# Design review: a minibinder for the exodeoxyribonuclease 7 small subunit

The target is the small subunit of exodeoxyribonuclease 7 from Ignavibacteria.

Target sequence: MTKVKSTKSFEEKLKRLEQISELLESGDVQLEESISLFEEGIKLSKECLAILENAELKITKLKKEVSNKSNYEGDDE

The site spans two helices and their connecting loop, forming a hydrophobic face bordered by glutamates and a lysine. An 83-residue minibinder meets it through its first and third helices.

Starting binder: SDAAIFRAFLARIARLLFRELRRALEEGASPDEIRRTLERIRSTVADFKREFESAEPEYRRYFAAVESRLEQHLDEVEALLAN

Here is the predicted structure of the unmutated complex.
């Protein structure tokens, strides 16, 4: 079943990232837990980046379709 | 102590990466603003790298592992700025 995903999952990742930042800055966390929290933070950051990148790619493709009809069909690098 | 320095490193990177950079990306900040934040993170890593040159081997390994994963992630963000 593929339909349980929601924007709640993305917002929960953002909220957790904020929480992790606060915990690490507080100084109340032992070293082992600090490392674990940081690893979790990196993983969440990569997931959030992928979501944002996917949304940007959709917008770029739409703009490229309208724009490229005038000149070239190649990639922009 | 090496532990205290390592915790300070993680806290500083967490603030810059998990809060400041994430927020800038989410809000659609300009490429220049995002690049400036990336530079602050890389500069922070460089500063702490000097702190860890004389640290116990365990903390040097911890730092190297974090540096490697962080640099890979920063490169991915920078690739998004290619326009």
């Amino acid at each position: 079943m593929t339909k349980v995903k929601s924007t709640k999952s993305f917002e929960e990742k953002l909220k957790r990232l904020e929480q992790i930042s606060e915990l690490l800055e507080s100084g109340d966390v032992q070293l082992e837990e600090s490392i674990s929290l940081f690893e979790e933070g990196i993983k969440l950051s990569k997931e959030c980046l992928a979501i944002l990148e996917n949304a940007e790619l959709k917008i770029t493709k739409l703009k490229k379709e309208v724009s490229n009809k005038s000149n070239y069909e190649g990639d922009d690098e | 102590s090496d532990a205290a320095i390592f915790r300070a490193f993680l806290a500083r990177i967490a603030r810059l990466l998990f809060r400041e950079l994430r927020r800038a990306l989410e809000e659609g900040a300009s490429p220049d603003e995002i690049r400036r934040t990336l530079e602050r993170i890389r500069s922070t890593v460089a500063d702490f790298k000097r702190e860890f040159e004389s640290a116990e081997p365990e903390y040097r390994r911890y730092f190297a592992a974090v540096e490697s994963r962080l640099e890979q992630h920063l490169d991915e963000v920078e690739a998004l700025l290619a326009n």

All structures and binding changes here are computed predictions, not observations. Each step modifies the parent sequence, meaning the best design so far, and only improvements carry forward.

## 1. Positions 11 and 15

Alanine 11 to methionine and arginine 15 to asparagine replace two first-helix residues resting against target Glu25. The swaps yield a binder predicted to grip far less firmly than the parent sequence. No reliable bound arrangement emerges. Crowding at position 11 or lost positive charge could be responsible.

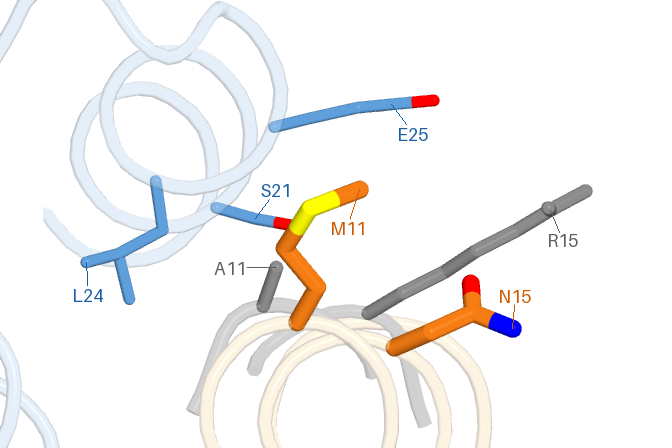
Alanine 11 to methionine and arginine 15 to asparagine (old gray, new orange), with target Ser21, Leu24 and Glu25 (blue). These views use one predicted model apiece and draw its polar contacts as dashes; the discussion ignores those that don't recur across predictions.

## 2. Position 22

Arginine 22 to methionine changes a first-helix residue that touches target Leu14 and Leu17 and forms a salt bridge with Glu18. The predicted verdict is strongly favorable, and the swap is kept. Met22 contacts target Leu14 and Cys48, while binder Arg23 takes over the bridge. A flexible nonpolar chain probably suits this hydrophobic patch better than a charged one.

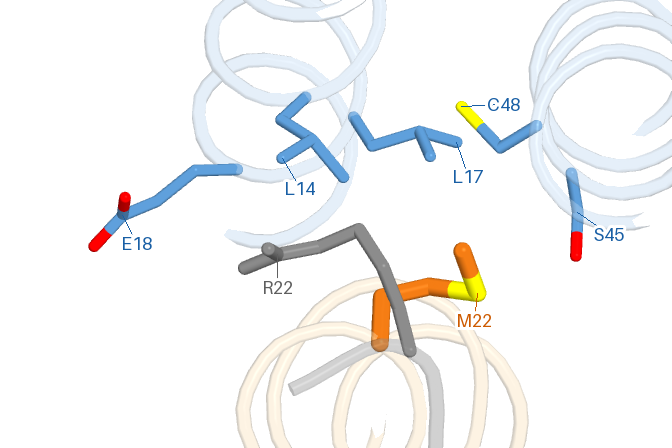
Arginine 22 to methionine, with target Leu14, Leu17, Glu18 and Cys48.

## 3. Position 29

Alanine 29 to tryptophan enlarges a loop residue with no lasting target contact. Its modelled influence on binding is roughly neutral. The tryptophan finds no partner either, which likely explains the result.

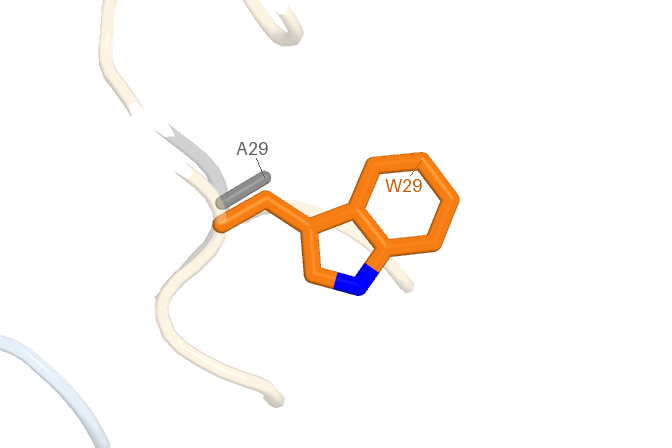
Alanine 29 to tryptophan, with no target residue nearby.

## 4. Positions 18 and 62

This step pairs phenylalanine 18 to glutamine with tyrosine 62 to leucine. First-helix Phe18 sits among target Leu17, Ile20, Phe38, Gly41, Ile42 and Ser45, while third-helix Tyr62 touches target Ile35. Following the swaps, the binder is expected to bind far less tightly. Its placement becomes uncertain, plausibly because a polar amide suits the hydrophobic center poorly, though either swap could contribute.

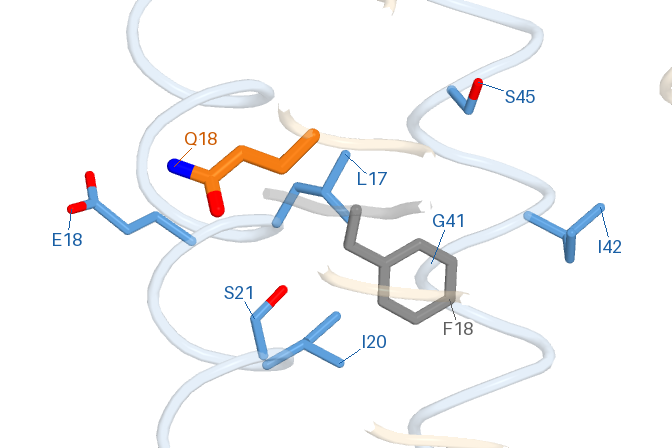
Phenylalanine 18 to glutamine, with target Leu17, Ile20, Gly41 and Ile42.

## 5. Position 7

Arginine 7 to tryptophan replaces a first-helix residue that hydrogen-bonds to the backbone of target Gly27 and Val29 and touches Leu31. In this variant, predicted binding is much weaker. Trp7 lies against the target loop and Ser34 without those hydrogen bonds, suggesting that packing cannot substitute for them.

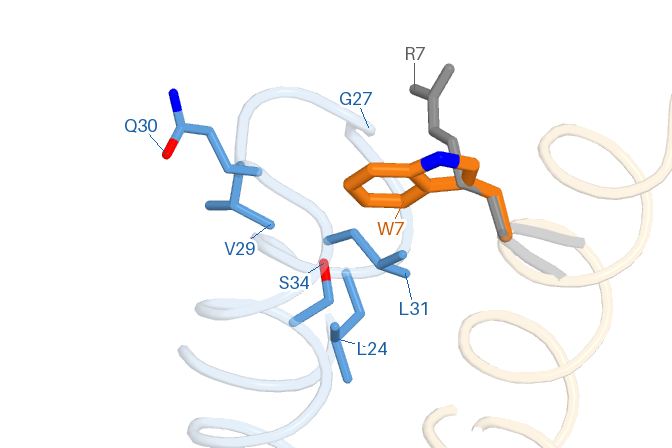
Arginine 7 to tryptophan, old binder overlaid on the new pose, with target Gly27, Val29 and Ser34.

## 6. Positions 15 and 18

Arginine 15 to leucine and phenylalanine 18 to glutamine replace a salt-bridge partner of target Glu25 and the ring between the target helices. The predicted outcome is a large loss of affinity. Again no dependable complex emerges. Gln18, shared with step 4, is the likely but unproven cause.

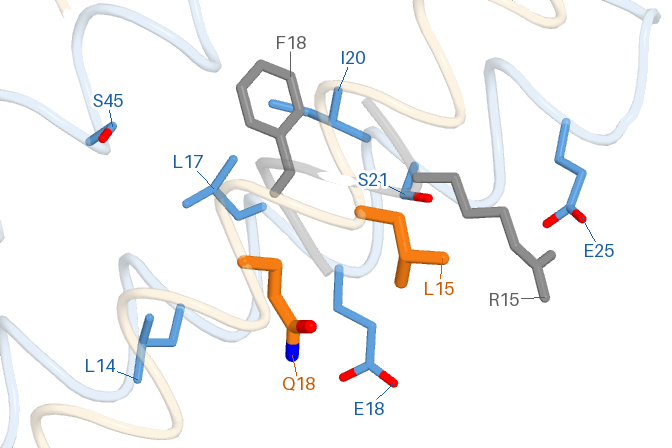
Arginine 15 to leucine and phenylalanine 18 to glutamine, with target Leu17, Ile20 and Glu25.

## 7. Position 18

Phenylalanine 18 to leucine changes only the residue spanning both target helices. It yields a binder predicted to grip much less firmly. Leu18 retains target Leu17 and Gly41 but loses Ile20, Phe38, Ile42 and Ser45. Hydrophobicity alone seems insufficient without the ring's breadth.

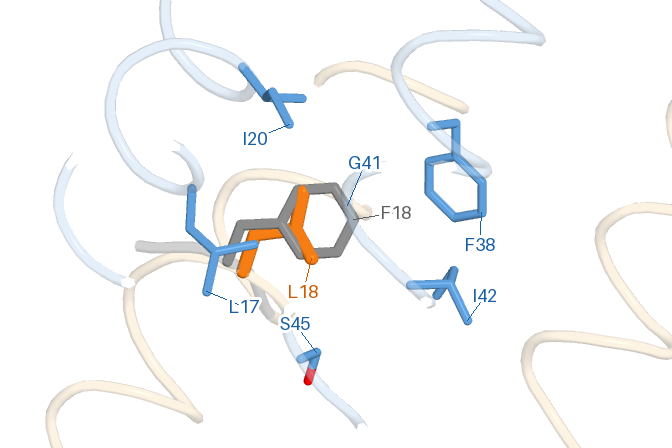
Phenylalanine 18 to leucine, with target Leu17, Ile20, Phe38 and Gly41.

## 8. Positions 72 and 80

Glutamine 72 to serine and leucine 80 to tyrosine alter the third helix. Gln72 has no stable partner, and Leu80 rests on target Glu53 and Glu56. The computed verdict is favorable, and both swaps are kept. Tyr80 covers target Leu49, Leu52 and Glu53, while Ser72 grazes target Lys46. The ring's reach onto the leucines may explain the gain, though it is not tested alone.

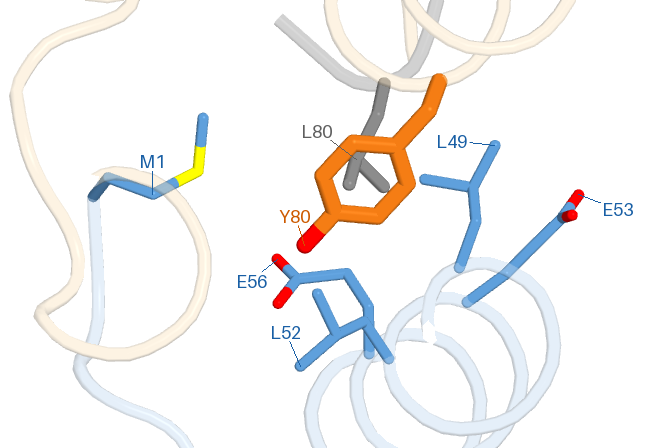
Leucine 80 to tyrosine, with target Leu49, Leu52, Glu53 and Glu56.

## 9. Positions 11, 15, 17 and 26

The first helix receives alanine 11 to aspartate, arginine 15 to glutamine, leucine 17 to asparagine and glutamate 26 to leucine. The first two positions contact target Glu25, the third brushes target Ile42 and Ser45, and the fourth meets target Phe10 and Leu14. Together the swaps strongly disfavor predicted binding. Asp11 puts negative charge beside target Glu25 as the salt bridge from position 15 becomes a hydrogen bond. The other two positions keep their contacts, so repulsion is a reasonable explanation.

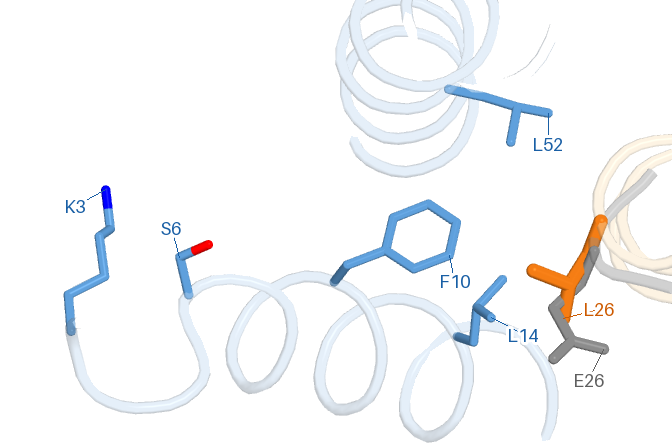
Glutamate 26 to leucine, with target Phe10 and Leu14.

## 10. Positions 31 and 83

Proline 31 to glutamine, in the second helix, and asparagine 83 to glutamine, at the terminus, change residues without persistent target contacts. Afterward, the binder is expected to bind about as tightly as the parent sequence. Gln31 remains uninvolved and Gln83 only skims target Glu53, probably too lightly to matter.

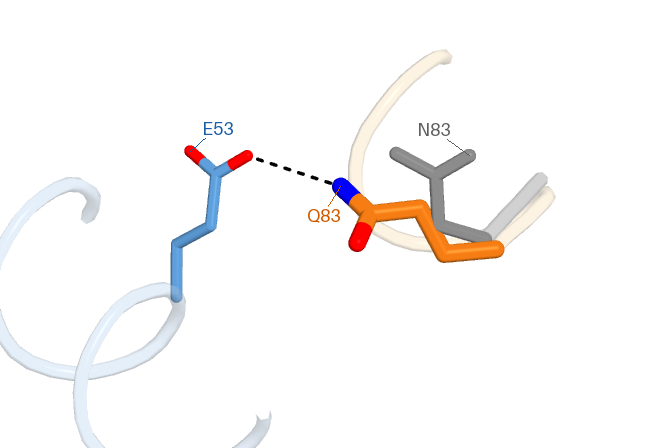
Asparagine 83 to glutamine, with target Glu53.

## 11. Positions 13, 14, 26 and 31

The swaps are isoleucine 13 to lysine, alanine 14 to valine, glutamate 26 to asparagine and proline 31 to tyrosine. Ile13 touches target Phe38, Ala14 target Ser21, and Glu26 target Phe10 and Leu14, while Pro31 lies outside the interface. In this variant, modelled binding is far weaker. No trustworthy pose results, so charge beside target Phe38 and crowding at position 14 remain conjectures.

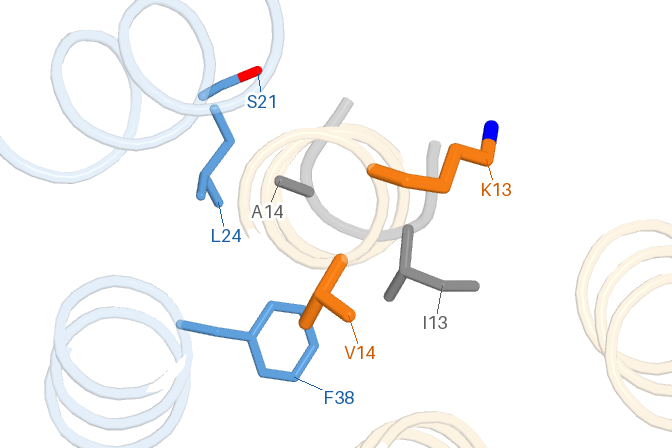
Isoleucine 13 to lysine and alanine 14 to valine, overlaid on the earlier pose, with target Ser21, Leu24 and Phe38.

## 12. Positions 26, 52, 69 and 73

This step combines glutamate 26 to valine, phenylalanine 52 to valine, arginine 69 to serine and histidine 73 to tyrosine. Glu26 meets target Phe10 and Leu14, and second-helix Phe52 has no target partner. On the third helix, Arg69 pairs with target Glu39, while His73 hydrogen-bonds to target Ser45 and touches Lys46 and Leu49.

The predicted outcome is a gain of affinity, and all four swaps are kept. Val26 covers the same hydrophobic patch without a charge, Ser69 hydrogen-bonds to target Glu39, and Tyr73 trades the histidine's hydrogen bond for added contact with target Ile42. Better nonpolar coverage is a plausible shared cause.

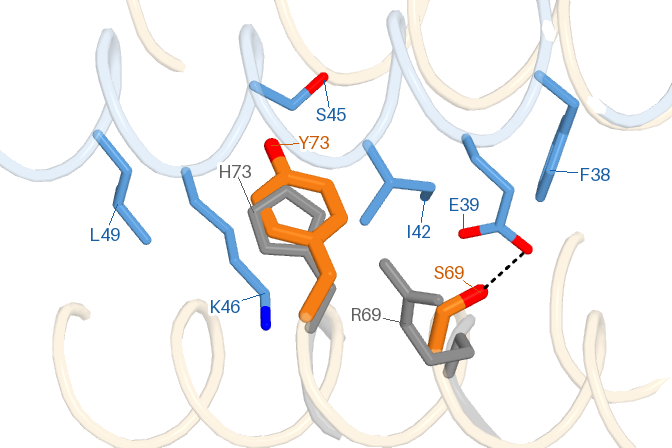
Histidine 73 to tyrosine and arginine 69 to serine, with target Glu39, Ile42, Ser45 and Leu49.

## 13. Positions 15 and 59

Arginine 15 to histidine and tyrosine 59 to isoleucine alter the salt bridge to target Glu25 and a third-helix contact with target Leu31. They yield a binder predicted to grip about as firmly. His15 hydrogen-bonds to that glutamate, while Ile59 scarcely reaches the leucine. Renewed contact between binder Phe6 and target Ile35 may compensate.

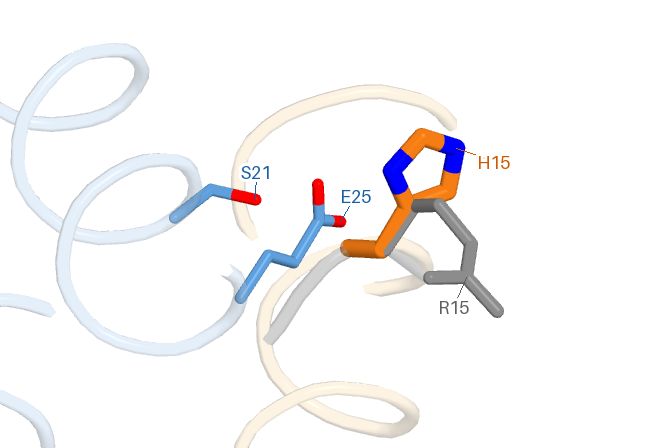
Arginine 15 to histidine, with target Ser21 and Glu25.

## 14. Positions 7, 14, 19 and 62

The swaps are arginine 7 to lysine, alanine 14 to glycine, arginine 19 to valine and tyrosine 62 to glutamine. Arg7 bonds to the target's Val29 backbone, Ala14 makes glancing contacts, Arg19 touches target Ser21, and Tyr62 covers target Leu31 and Ile35. The computed verdict is about neutral. Lys7 preserves the backbone bond, Val19 meets target Glu18 and Gln62 retains target Ile35, so the important interactions apparently survive.

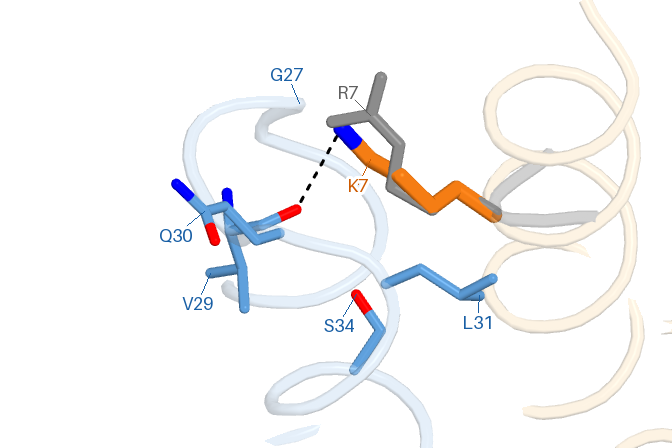
Arginine 7 to lysine, with target Val29, Gln30 and Leu31.

## 15. Positions 18, 26, 59 and 73

Phenylalanine 18 to leucine accompanies valine 26 to glutamate, tyrosine 59 to threonine and tyrosine 73 to phenylalanine. The old residues' target partners include Phe38, Phe10, Leu31 and Ile42, respectively. The combination disfavors predicted binding. Each replacement loses that partner, suggesting thinner packing across the face, and Leu18 echoes step 7.

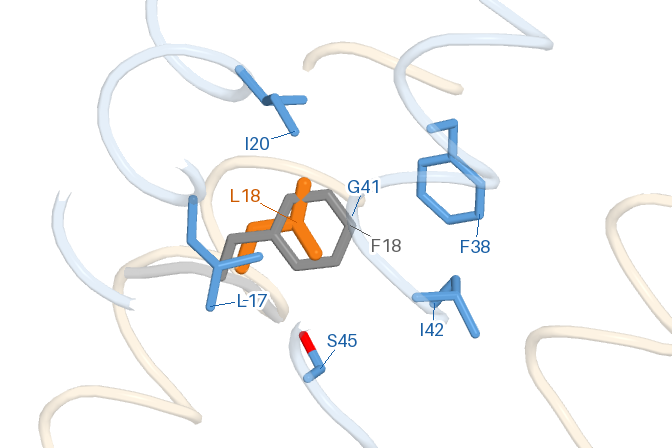
Phenylalanine 18 to leucine, with target Leu17, Ile20, Phe38 and Ile42.

## 16. Positions 3, 7, 10 and 73

This step makes alanine 3 to tyrosine, arginine 7 to asparagine, leucine 10 to tyrosine and tyrosine 73 to valine. Ala3 grazes target Leu31, Arg7 holds the target loop, Leu10 touches target Ser34, Ile35 and Phe38, and Tyr73 stretches from target Ile42 to Leu49. Following the swaps, the binder is expected to bind less tightly. Both new tyrosines reach target Leu31, but Asn7 bonds to target Ser34 instead of the loop, and Val73 loses target Ser45 and Leu49. Those shortened side chains may outweigh the added packing.

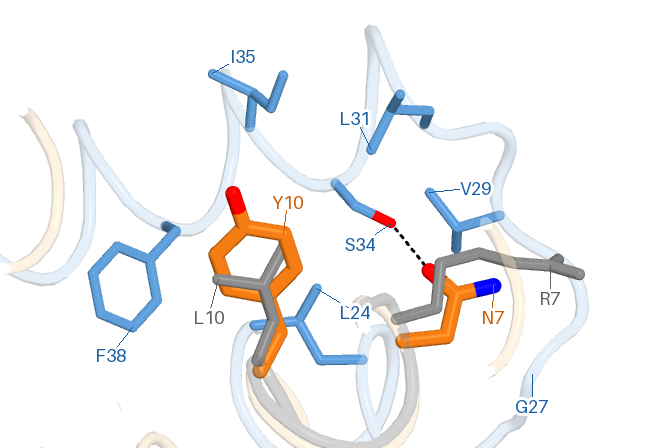
Leucine 10 to tyrosine and arginine 7 to asparagine, with target Val29, Leu31, Ser34 and Phe38.

## 17. Position 72

Serine 72 to glutamine restores the starting residue where serine now hydrogen-bonds to target Lys46. In this variant, modelled binding is about as strong as in the parent sequence. Gln72 makes the same bond, which suggests that Tyr80 drives the gain in step 8.

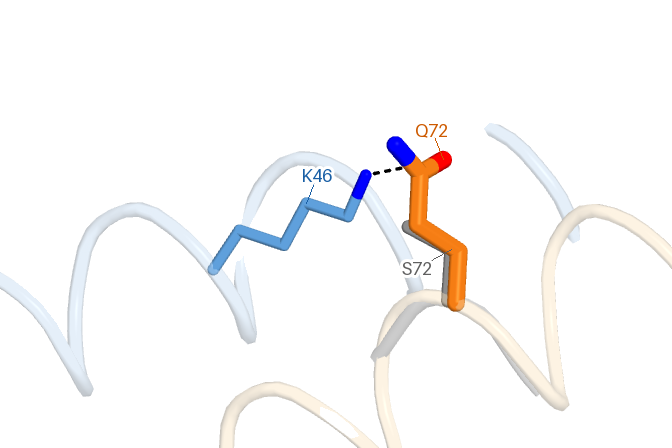
Serine 72 to glutamine, with target Lys46.

## 18. Position 3

Alanine 3 to leucine enlarges a first-helix residue just within reach of target Leu31. The predicted outcome is essentially unchanged affinity. Leu3 settles against that leucine, but binder Arg7, Leu10 and Ala11 shed contacts, perhaps cancelling the benefit.

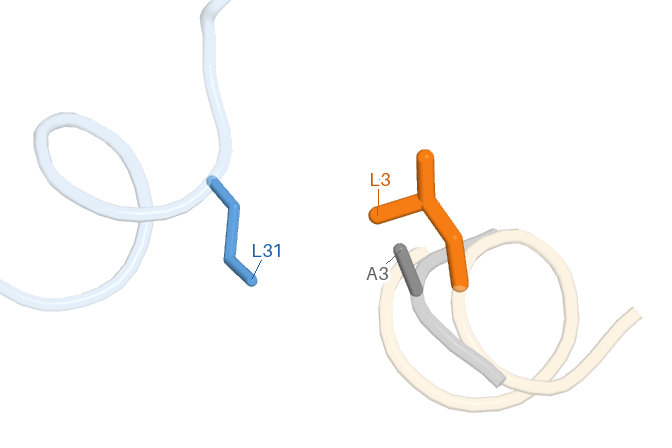
Alanine 3 to leucine, with target Leu31.

## What the target wants

The best design carries the swaps from steps 2, 8 and 12, and is predicted to bind far better than the starting binder.

Final binder: SDAAIFRAFLARIARLLFRELMRALVEGASPDEIRRTLERIRSTVADFKREVESAEPEYRRYFAAVESSLESYLDEVEAYLAN

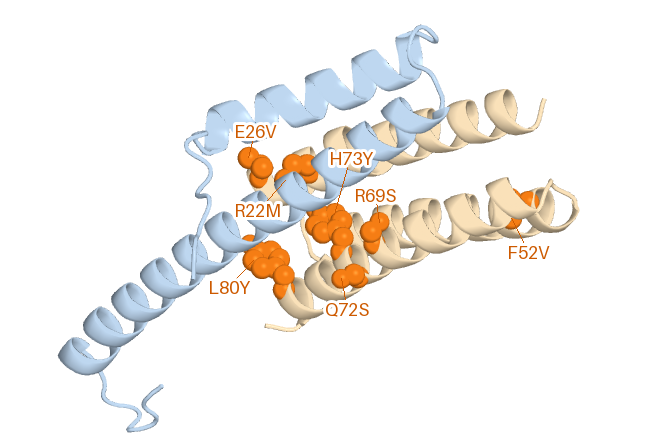
The final complex, with the target pale blue, the binder pale orange and changed side chains as orange spheres.

The predictions favor broad nonpolar coverage of both target helices. The clearest evidence supports an aromatic ring at binder position 18 and methionine over arginine at 22. Binder Leu10 and Ile13 cover target Phe38, and Tyr73 and Tyr80 extend the packing toward target Leu49 and Leu52. Those tyrosines and Val26 draw their support from combined swaps.

At the edges, the predictions favor a long hydrogen-bond donor, arginine or lysine, at position 7 for the target's loop backbone, and arginine or histidine at 15 for target Glu25. Swaps at binder positions 3, 29, 72 and 83 offer little. The changes to avoid are a smaller or polar residue at 18 and tryptophan at 7, and, less certainly, negative charge at 11 or positive charge at 13.